User: The target is the N-terminal domain of the 26S proteasome regulatory subunit Rpn6, from malvids, and the binder is a nanobody.
Target sequence, numbered from 1: MSSSYLPATTDSIAQALEASNRSDSISILYRVLDDPSSSPDALRIKEQAITNLSDYLREENRAQDLCNLLTVETLLFTDSQGKNCQNCQGNY
Starting binder sequence, also numbered straight through from 1 rather than by an antibody scheme: QVQLVESGGGLVQAGGSLRLSCAASGITISNYGIGWYRQAPGKERELVAGIVISLGMTYYADSVKGRFTISRDNAKNTVYLQMNSLKPEDTAVYYCAAIDNYDPGYRYWGQGTQVTVSS

Predicted complex (target, then binder):
């Protein structure tokens, strides 16, 4: 059974940014991350969603949620070239 | 100290199934991202499936969508990869990894388990 996601599109990001309160913005951005698409375009949008969520979660002092979100970013967007992270500058 | 131990690999006929396990100690998997990667001879290690348990988020590479399912048992601190409809091109060493945000880009790796799919 599919979760209630929003498609990872620029329209969905705009919906989050135009929301009337931060709680709704955060909820919309999480729903964008739930999109099952792994296309290059969808991943680009999910990266934007992560950036906006990171800002909100940092402002809300929600450290654990921020760590969980950064874990998503690392999993999806960093190169897995071995055990030593000498080249792990990509997400920082 | 963090340890990840993979198990469940083996030799299987094309069309068959295997279930891989990644048992973790030294971390609580619900606080980490867990990825299954595979590496075939002469190829780079690639992400096959991932889960961020706290967010309920999963990811699958296109080559395995609909055939592989990642899941977890928090009580056993273990992540699973159910692999169905296996094909010879799925032959690889499969590794689990845990993603630690406090050491950016660093992954804790298991030792790997061999999966061989014969036609």
């Amino acid at each position: 059974m599919s979760s209630s996601y929003l498609p990872a599109t620029t329209d969905s990001i705009a919906q989050a940014l135009e929301a009337s309160n931060r709680s709704d913005s955060i909820s919309i951005l999480y729903r964008v991350l739930d999109d099952p698409s792994s296309s290059p375009d969808a991943l680009r949008i999910k990266e934007q969603a992560i950036t906006n969520l990171s800002d909100y979660l940092r402002e809300e002092n929600r450290a654990q949620d921020l760590c969980n979100l950064l874990t998503v970013e690392t999993l999806l967007f960093t190169d897995s070239q071995g055990k030593n992270c000498q080249n792990c500058q990509g997400n920082y | 100290q963090v340890q990840l131990v993979e198990s469940g690999g083996g030799l299987v006929q094309a069309g068959g199934s295997l279930r891989l396990s990644c048992a973790a100690s030294g971390i609580t998997i619900s606080n980490y991202g867990i990825g299954w990667y595979r590496q075939a001879p002469g190829k780079e290690r690639e992400l096959v499936a991932g889960i961020v348990i706290s967010l309920g988020m999963t990811y699958y590479a296109d080559s395995v969508k609909g055939r592989f399912t990642i899941s977890r048992d928090n009580a056993k601190n273990t992540v699973y990869l159910q692999m169905n409809s296996l094909k010879p091109e799925d032959t690889a060493v499969y590794y689990c990894a845990a993603i630690d945000n406090y050491d950016p880009g660093y992954r804790y790796w298991g030792q790997g388990t061999q999966v061989t799919v014969s036609s």
Structures and outcomes alike are computed: a model's score for the interface, not an assay, decides whether a variant counts as better or worse. The first variant carries two substitutions, I51->T in CDR2 and N101->S in CDR3. How does it compare with the starting design?

Advisor: It comes out ahead in the prediction, by a plain margin, and both substitutions are carried forward. Binder residue 51 hardly changes its role, grazing target L75 as isoleucine and as threonine. At 101, the asparagine's hydrogen bond to target T71 gives way to light contacts with Q64, C67, N68, T71 and C88. Meanwhile the binder's R107 gains contact with T74 and hydrogen bonds to the backbone of T78 and D79. A shorter polar side chain at 101 may let the loop settle closer, but the two substitutions aren't separated, so neither earns the credit alone.

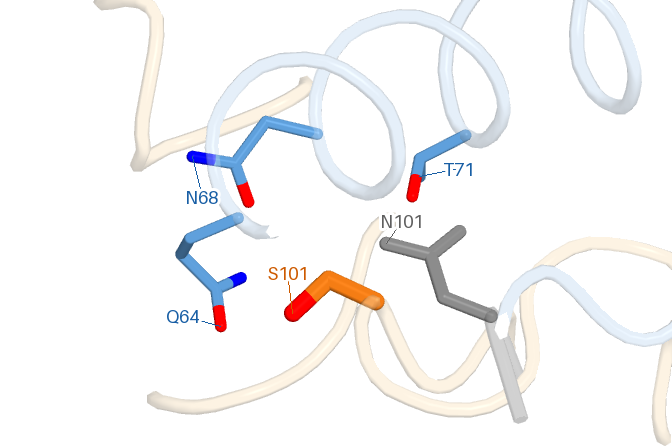
N101->S in close-up, with the old side chain gray, the new one orange and target residues Q64, N68 and T71 blue, the old binder being laid onto the new pose. In every panel, a dashed line is a polar contact in that particular model; the text follows the consensus of the predictions, so the two can differ.

User: Next is V52->S, a single substitution in CDR2. What does the prediction say?

Advisor: It is expected to reduce affinity, and by a large margin, so V52 stays. In the best design so far, V52 rests against T71 and V72 of the target. With serine there, the model no longer places the complex reliably, so no new contacts can be read. The likely reason is polarity and size: serine is smaller and more polar than valine, and offers little to a neighbor like V72. As this is the only substitution, the drop belongs to it.

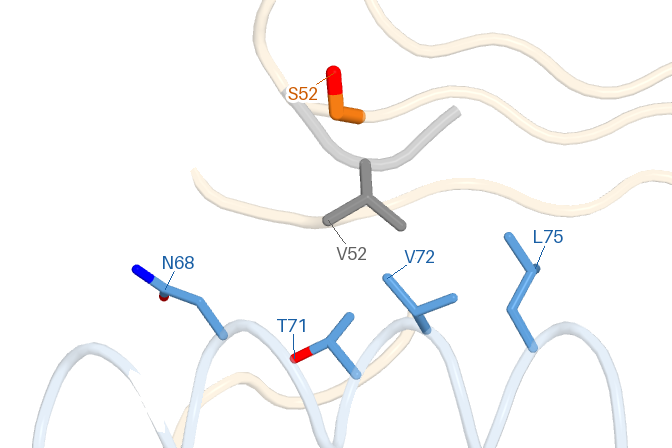
V52->S in close-up with target residues N68, T71, V72 and L75, the variant being laid onto the earlier design's pose.

User: What about G35->T in CDR1 together with L55->I in CDR2?

Advisor: This pair is predicted to impair binding severely, and neither substitution is kept. G35 only skims target L75, while L55 sits against N68. The variant has no dependable predicted pose, so what threonine and isoleucine would touch remains unknown. Isoleucine is much like leucine in size and greasiness, whereas threonine is clearly bulkier than glycine, which makes position 35 the more suspect. That is only an inference, since the two changes arrive together.

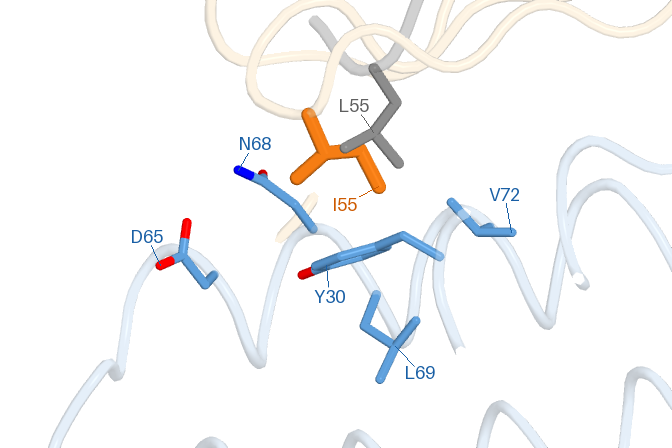
L55->I in close-up with target residues Y30, D65, N68, L69 and V72.

User: Then G35->L, alone. Does a greasy side chain at that CDR1 position do any good near the target's L75?

Advisor: No, it is computed to be strongly unfavorable, and G35 remains. The glycine's contact with L75 is slight, and a leucine might look like a way to build on it. Instead, the model loses confidence in the whole arrangement. The probable explanation is bulk: leucine is far larger than glycine, and this spot seems to have no room for it. Here the substitution stands alone, so the result strengthens the suspicion about threonine at 35 without proving it.

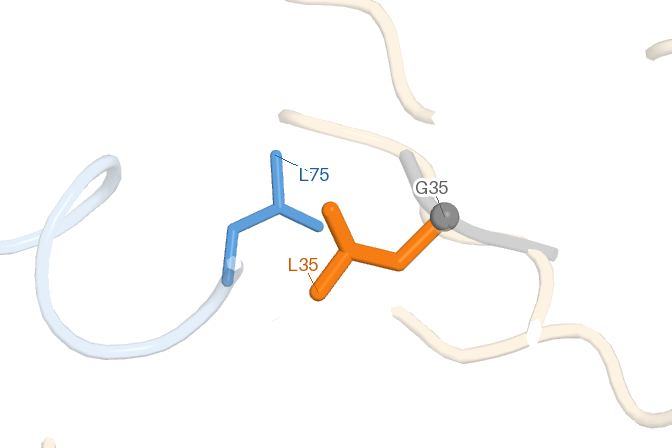
G35->L in close-up with target residue L75, the variant being laid onto the earlier design's pose.

User: Now Y106->R, near the end of CDR3. What happens when an aromatic residue becomes a charged one there?

Advisor: Very little: the prediction puts it level with the best design so far, which is left as it was. Y106 has no lasting contact with the target, and neither does R106. A residue that touches nothing steadily has little to lose, which probably explains why so large a change in chemistry goes almost unnoticed. Arginine's positive charge finds no steady partner here.

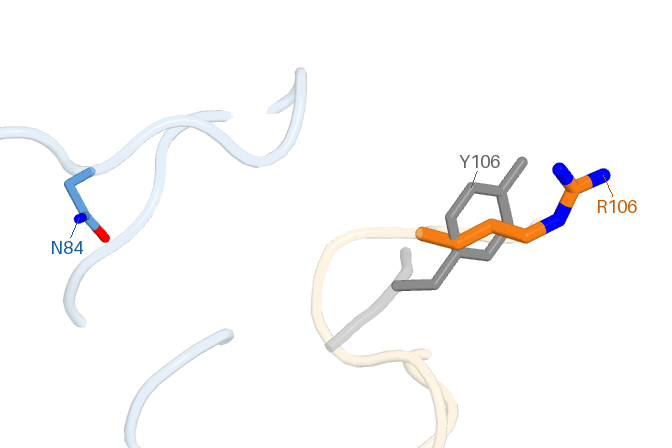
Y106->R in close-up with target residue N84.

User: The next variant has Y102->F in CDR3, which removes only a hydroxyl group. Does that matter?

Advisor: Hardly at all; predicted binding is about the same, and Y102 is kept. The tyrosine lies against the target's Q64, and the phenylalanine merely brushes it. The contact weakens without a matching change in the outcome, so this design does not appear to lean heavily on the tyrosine's hydroxyl. Both side chains are large and aromatic, so the result says nothing about losing the ring.

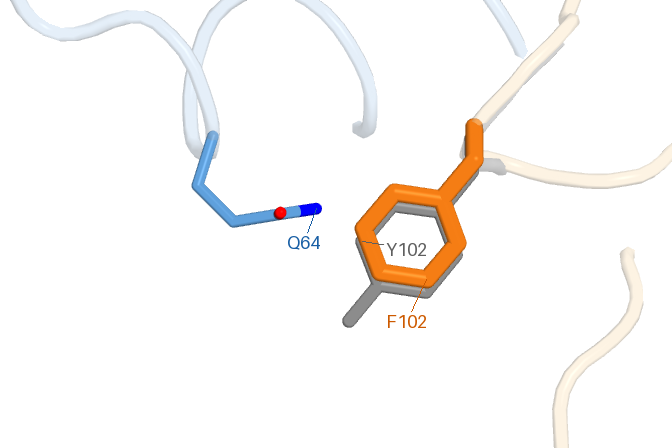
Y102->F in close-up with target residue Q64.

User: How about G33->K in CDR1 combined with Y102->M in CDR3?

Advisor: The pair falls far behind in the prediction, and both original residues stay. Before the change, G33 grazes target T71 and Y102 rests on Q64. Afterward there is no trustworthy pose from which to read contacts. Lysine brings both length and a positive charge to a place where glycine has no side chain at all, so crowding at 33 is a reasonable suspicion. Still, Y102->M comes with it, and the two effects can't be told apart.

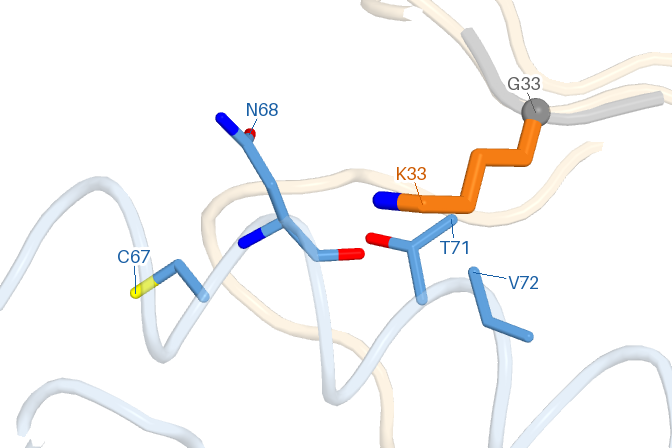
G33->K in close-up with target residues C67, N68, T71 and V72, the variant being laid onto the earlier design's pose.

User: Consider I99->V in CDR3, a trim of one carbon.

Advisor: The model scores it as essentially equal, so I99 is retained. Isoleucine touches T71, T74 and L75 on the target, and valine reaches the same three. The one recorded loss is elsewhere, where the binder's framework residue L47 no longer rests on L75. Valine is slightly smaller but just as nonpolar, which plausibly explains why the exchange is tolerated.

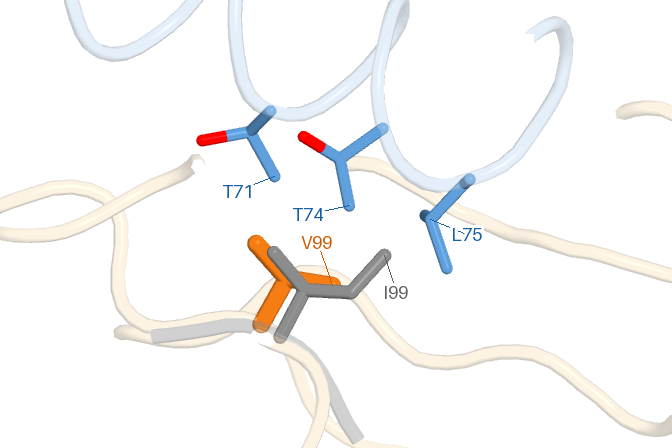
I99->V in close-up with target residues T71, T74 and L75.

User: The following variant has three substitutions: T51->I, which restores the starting residue in CDR2, plus S101->R and Y102->H in CDR3.

Advisor: It is expected to reduce affinity greatly, and none of the three is adopted. T51 only grazes L75, S101 lightly touches Q64, C67, N68, T71 and C88, and Y102 leans on Q64. The variant yields no reliable pose, so the new side chains' contacts are unknown. S101->R is the most drastic change, swapping a small neutral residue for a long charged one among many close neighbors. It may be the main problem, but the combination doesn't isolate it.

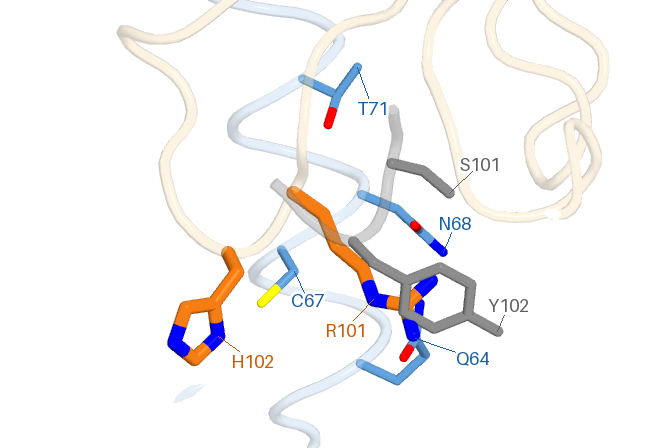
S101->R and Y102->H in close-up with target residues Q64, C67, N68 and T71.

User: Back in CDR2, what does M57->F do?

Advisor: It is predicted to improve binding by a large margin, and F57 is carried forward. M57 touches L33 and V72 of the target. F57 keeps V72, gives up L33, and adds L75 and L76. All of these are nonpolar residues on helices, and a broad aromatic ring probably covers that greasy patch better than methionine's thin, flexible chain. With only one substitution made, the gain can be assigned to it.

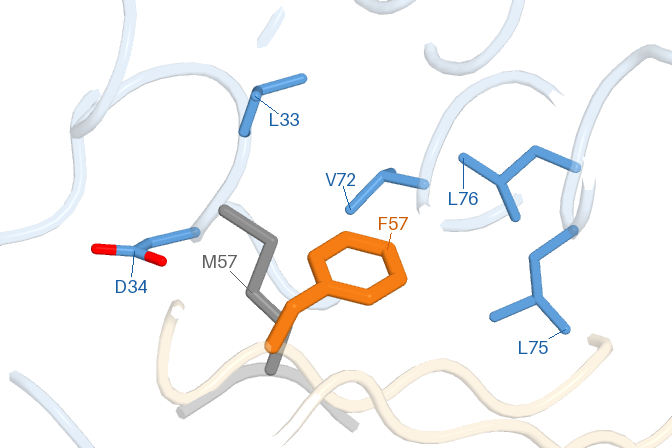
M57->F in close-up with target residues L33, D34, V72, L75 and L76.

User: With F57 in place, take G50->R in CDR2, Y102->S in CDR3 and Y106->W in CDR3 together.

Advisor: The trio is computed to be very unfavorable, so the best design so far is unchanged. G50 barely meets target L75, Y102 sits against Q64, and Y106 has no steady contact. The model can't settle on a pose for the variant. Arginine at 50 puts a large charged group where there was no side chain, beside a nonpolar leucine, and that may well hurt. Y102->S also removes a ring, though, so the blame remains shared.

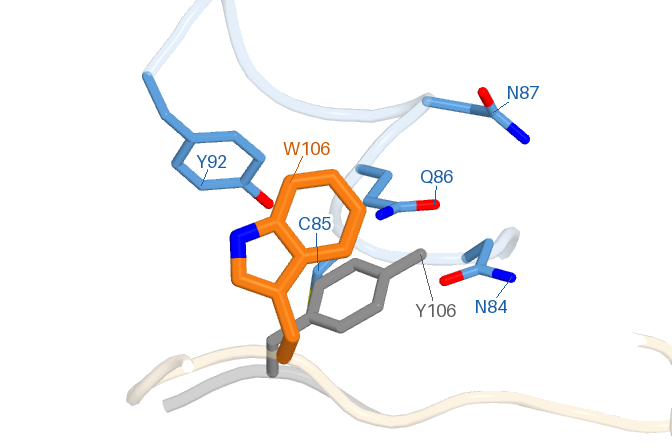
Y106->W in close-up with target residues N84, C85, Q86, N87 and Y92, the variant being laid onto the earlier design's pose.

User: Two CDR2 substitutions come next: L55->M and Y59->V.

Advisor: Together they make no real difference to the prediction, and neither is taken up. L55 touches Y30 and N68; M55 holds both and adds V72. Y59 rests on S38 and L76, while V59 keeps only L76. Elsewhere, R107 gains a hydrogen bond to the backbone of T74, and framework residue Y37 loses its contact with L75. Methionine is nonpolar like leucine, so its acceptance at 55 makes sense, but small opposing effects of the two changes could also be canceling out.

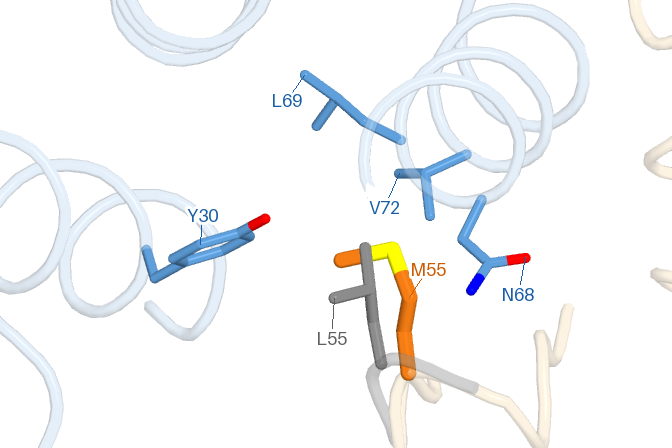
L55->M in close-up with target residues Y30, N68, L69 and V72.

User: What if F57->L in CDR2 is combined with S101->G and Y106->G in CDR3?

Advisor: That variant comes out behind in the prediction, plainly though not drastically, and F57, S101 and Y106 all stay. F57 covers V72, L75 and L76, whereas L57 reaches only V72. G101 forms a backbone hydrogen bond to T71, and Y102 picks up C67, L70 and a hydrogen bond to the backbone of A63. Against that, Y37 and L47 lose contacts with L75 and L76. Leucine's smaller, nonaromatic side chain may explain part of the decline, but the glycines prevent a firm assignment.

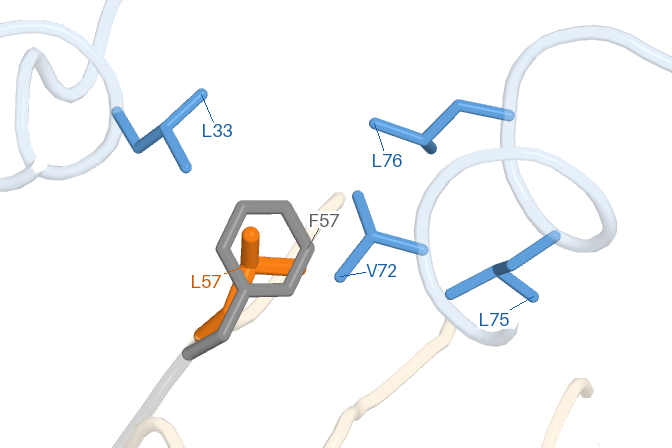
F57->L in close-up with target residues L33, V72, L75 and L76.

User: Now S101->M in CDR3, by itself.

Advisor: It is predicted to impair binding, again by a plain margin, and S101 is kept. The serine lightly touches Q64, C67, N68 and T71. Methionine makes a firmer contact with T71, and R107 gains a hydrogen bond to the backbone of T74. Yet Y37 loses both its contact with L75 and its hydrogen bond to that residue's backbone, and L55 loses Y30. The larger side chain probably improves its own contact at the expense of others.

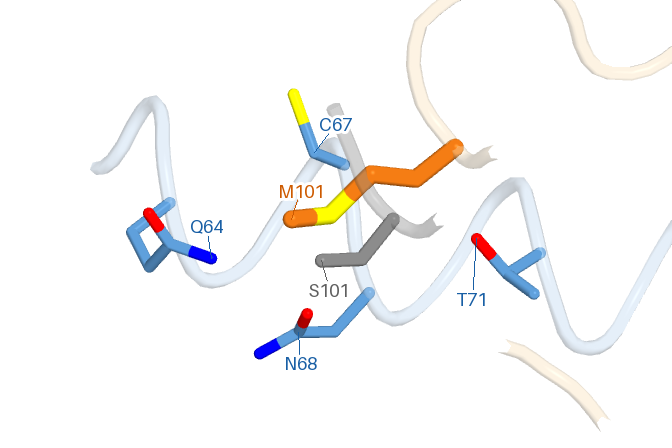
S101->M in close-up with target residues Q64, C67, N68 and T71.

User: How does the triple variant V52->R and L55->Q, both in CDR2, with P104->L in CDR3 fare?

Advisor: Very poorly: a large loss is predicted, and all three original residues remain. V52 rests on T71 and V72, L55 on Y30 and N68, and P104 on L70 and T71 with a backbone hydrogen bond to T74. No confident arrangement emerges for the variant. V52->R and L55->Q replace nonpolar side chains with a charged and a polar one, which likely suits these contacts badly. V52->S already fails alone, but this combination can't show how much each change contributes.

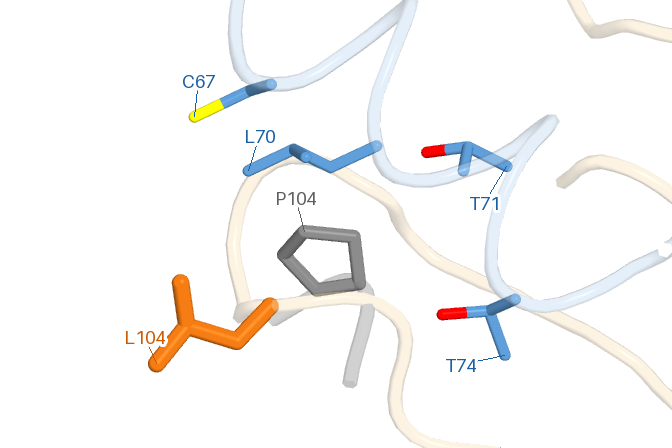
P104->L in close-up with target residues C67, L70, T71 and T74, the variant being laid onto the earlier design's pose.

User: And S101->L with R107->H, both in CDR3?

Advisor: The pair is expected to reduce affinity sharply, so neither is carried forward. L101 sits against T71, in place of the serine's several light contacts. The bigger visible change is at 107: the arginine touches T74 and T78 and hydrogen-bonds to the backbone of T78 and D79, while the histidine retains only T74. Histidine is shorter, so the lost reach is a plausible cause. S101->L may contribute as well, given that methionine there is unfavorable on its own.

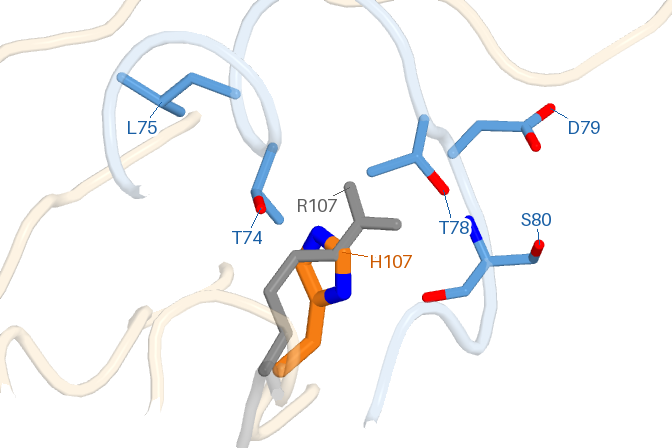
R107->H in close-up with target residues T74, L75, T78, D79 and S80.

User: Three CDR3 substitutions follow: I99->T, P104->D and R107->Q.

Advisor: This variant lands far behind the best design so far, and none of them is kept. The binder shifts on the target. T99 holds only T74, having lost T71 and L75; D104 trades L70, T71 and the backbone hydrogen bond to T74 for contact with N84; Q107 has no lasting contact. S101 does gain C67, L70 and a backbone hydrogen bond to T71, but Y37 and L47 lose contacts with L75 and L76. Replacing nonpolar side chains with polar ones, and losing arginine's charge, probably weakens the grip, with no way to rank the three.

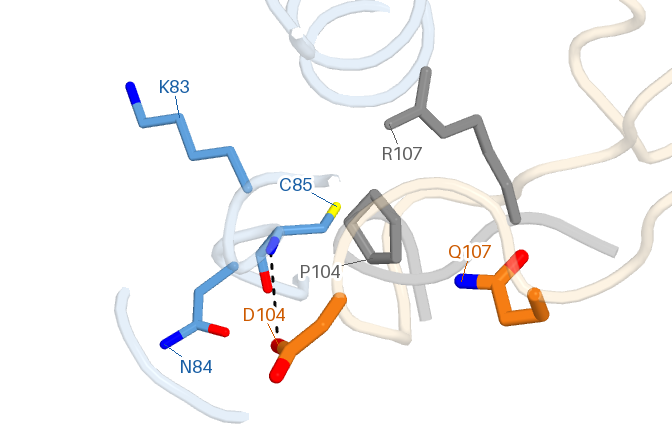
P104->D and R107->Q in close-up with target residues K83, N84 and C85, the old binder being laid onto the new pose.

User: Next, I99->L, D100->S and Y106->S, also all in CDR3.

Advisor: This combination is computed to be favorable, by a plain margin, and all three substitutions are carried forward. L99 keeps T74 and L75 but drops T71. S100 only grazes T71 and T74, much as D100 grazes T71, and position 106 still has no steady contact. The unchanged S101 gains most: contact with L70, a side-chain hydrogen bond to the backbone of C67, and a backbone hydrogen bond to T71. Those gains may outweigh the contacts that Y37 and L47 lose with L75 and L76. Which substitution drives the improvement isn't resolved.

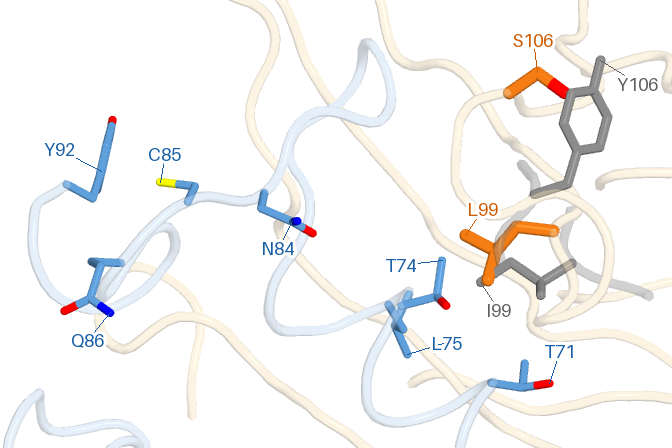
I99->L and Y106->S in close-up with target residues T71, T74, L75, N84, C85, Q86 and Y92.

User: On that design, what do Y59->V in CDR2 and S101->D in CDR3 do?

Advisor: They are predicted to impair binding by a wide margin, and both are dropped. V59 keeps L76 but loses Q89. D101 hydrogen-bonds to Q64 and touches C67, but gives up L70, the bond to the backbone of C67 and the backbone bond to T71. Contacts with S38 by Y60 and D62 also vanish, as does R107's hydrogen bond to the backbone of T74. Y59->V is tolerated alongside L55->M in an earlier design, so the negative charge at 101 is the likelier culprit, though not a proven one.

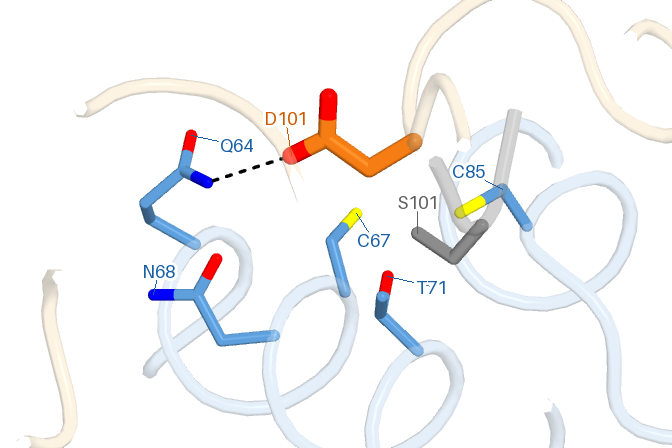
S101->D in close-up with target residues Q64, C67, N68, T71 and C85, the old binder being laid onto the new pose.

User: Which design is the overall best, then?

Advisor: It is the one carrying I51->T, N101->S, M57->F, I99->L, D100->S and Y106->S, and it is predicted to bind far better than the starting design.
Final binder sequence: QVQLVESGGGLVQAGGSLRLSCAASGITISNYGIGWYRQAPGKERELVAGTVISLGFTYYADSVKGRFTISRDNAKNTVYLQMNSLKPEDTAVYYCAALSSYDPGSRYWGQGTQVTVSS

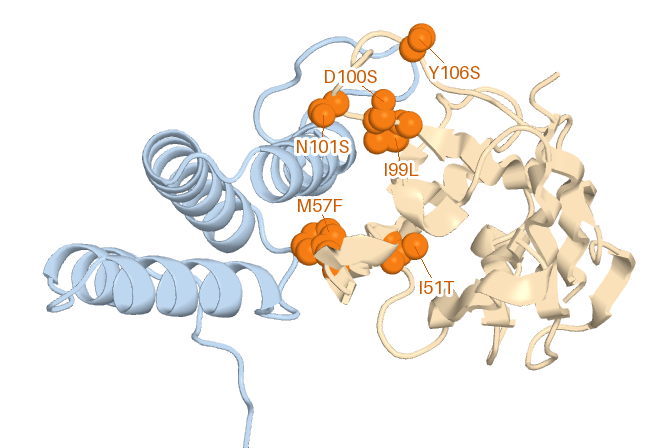
The whole final complex, with the target pale blue, the binder pale orange and the side chains that differ from the start shown as orange spheres.

User: What does this target want from a binder, as far as the predictions go?

Advisor: They favor a nonpolar center with polar anchors around it. The target's V72, L75 and L76 form a greasy helical patch, and position 57 serves it best with a broad aromatic: phenylalanine clearly beats methionine, and leucine appears in a weaker combination. Position 52 wants valine, since serine alone is very costly. Position 55 favors a nonpolar chain, with leucine kept and methionine tolerated. Position 99 accepts isoleucine, valine or leucine against T74 and L75, while threonine occurs only in a failed combination.

Position 101 favors serine, small and able to hydrogen-bond near C67 and T71. Methionine alone is worse, and arginine, leucine, aspartate and glycine all appear in losing combinations. R107 looks valuable for its hydrogen bonds to T74, T78 and D79, and P104 for its contact with T74, though their replacements were only tried in company.

The glycine at 35 should stay, as leucine there is strongly unfavorable; bulk at 33 and 50 is suspect but not isolated. Position 102 tolerates losing its hydroxyl, but other replacements occur only in failed groups. Position 106 makes no steady contact and tolerates arginine, so it offers some freedom. The framework's K65, which hydrogen-bonds to S38 and the backbone of P36, was never varied, so its importance remains untested.

What the predictions advise against, then, is polarity at 52, bulk at 35 and a large side chain at 101. An added contact is no guarantee either: S101->M gains one and still comes out behind.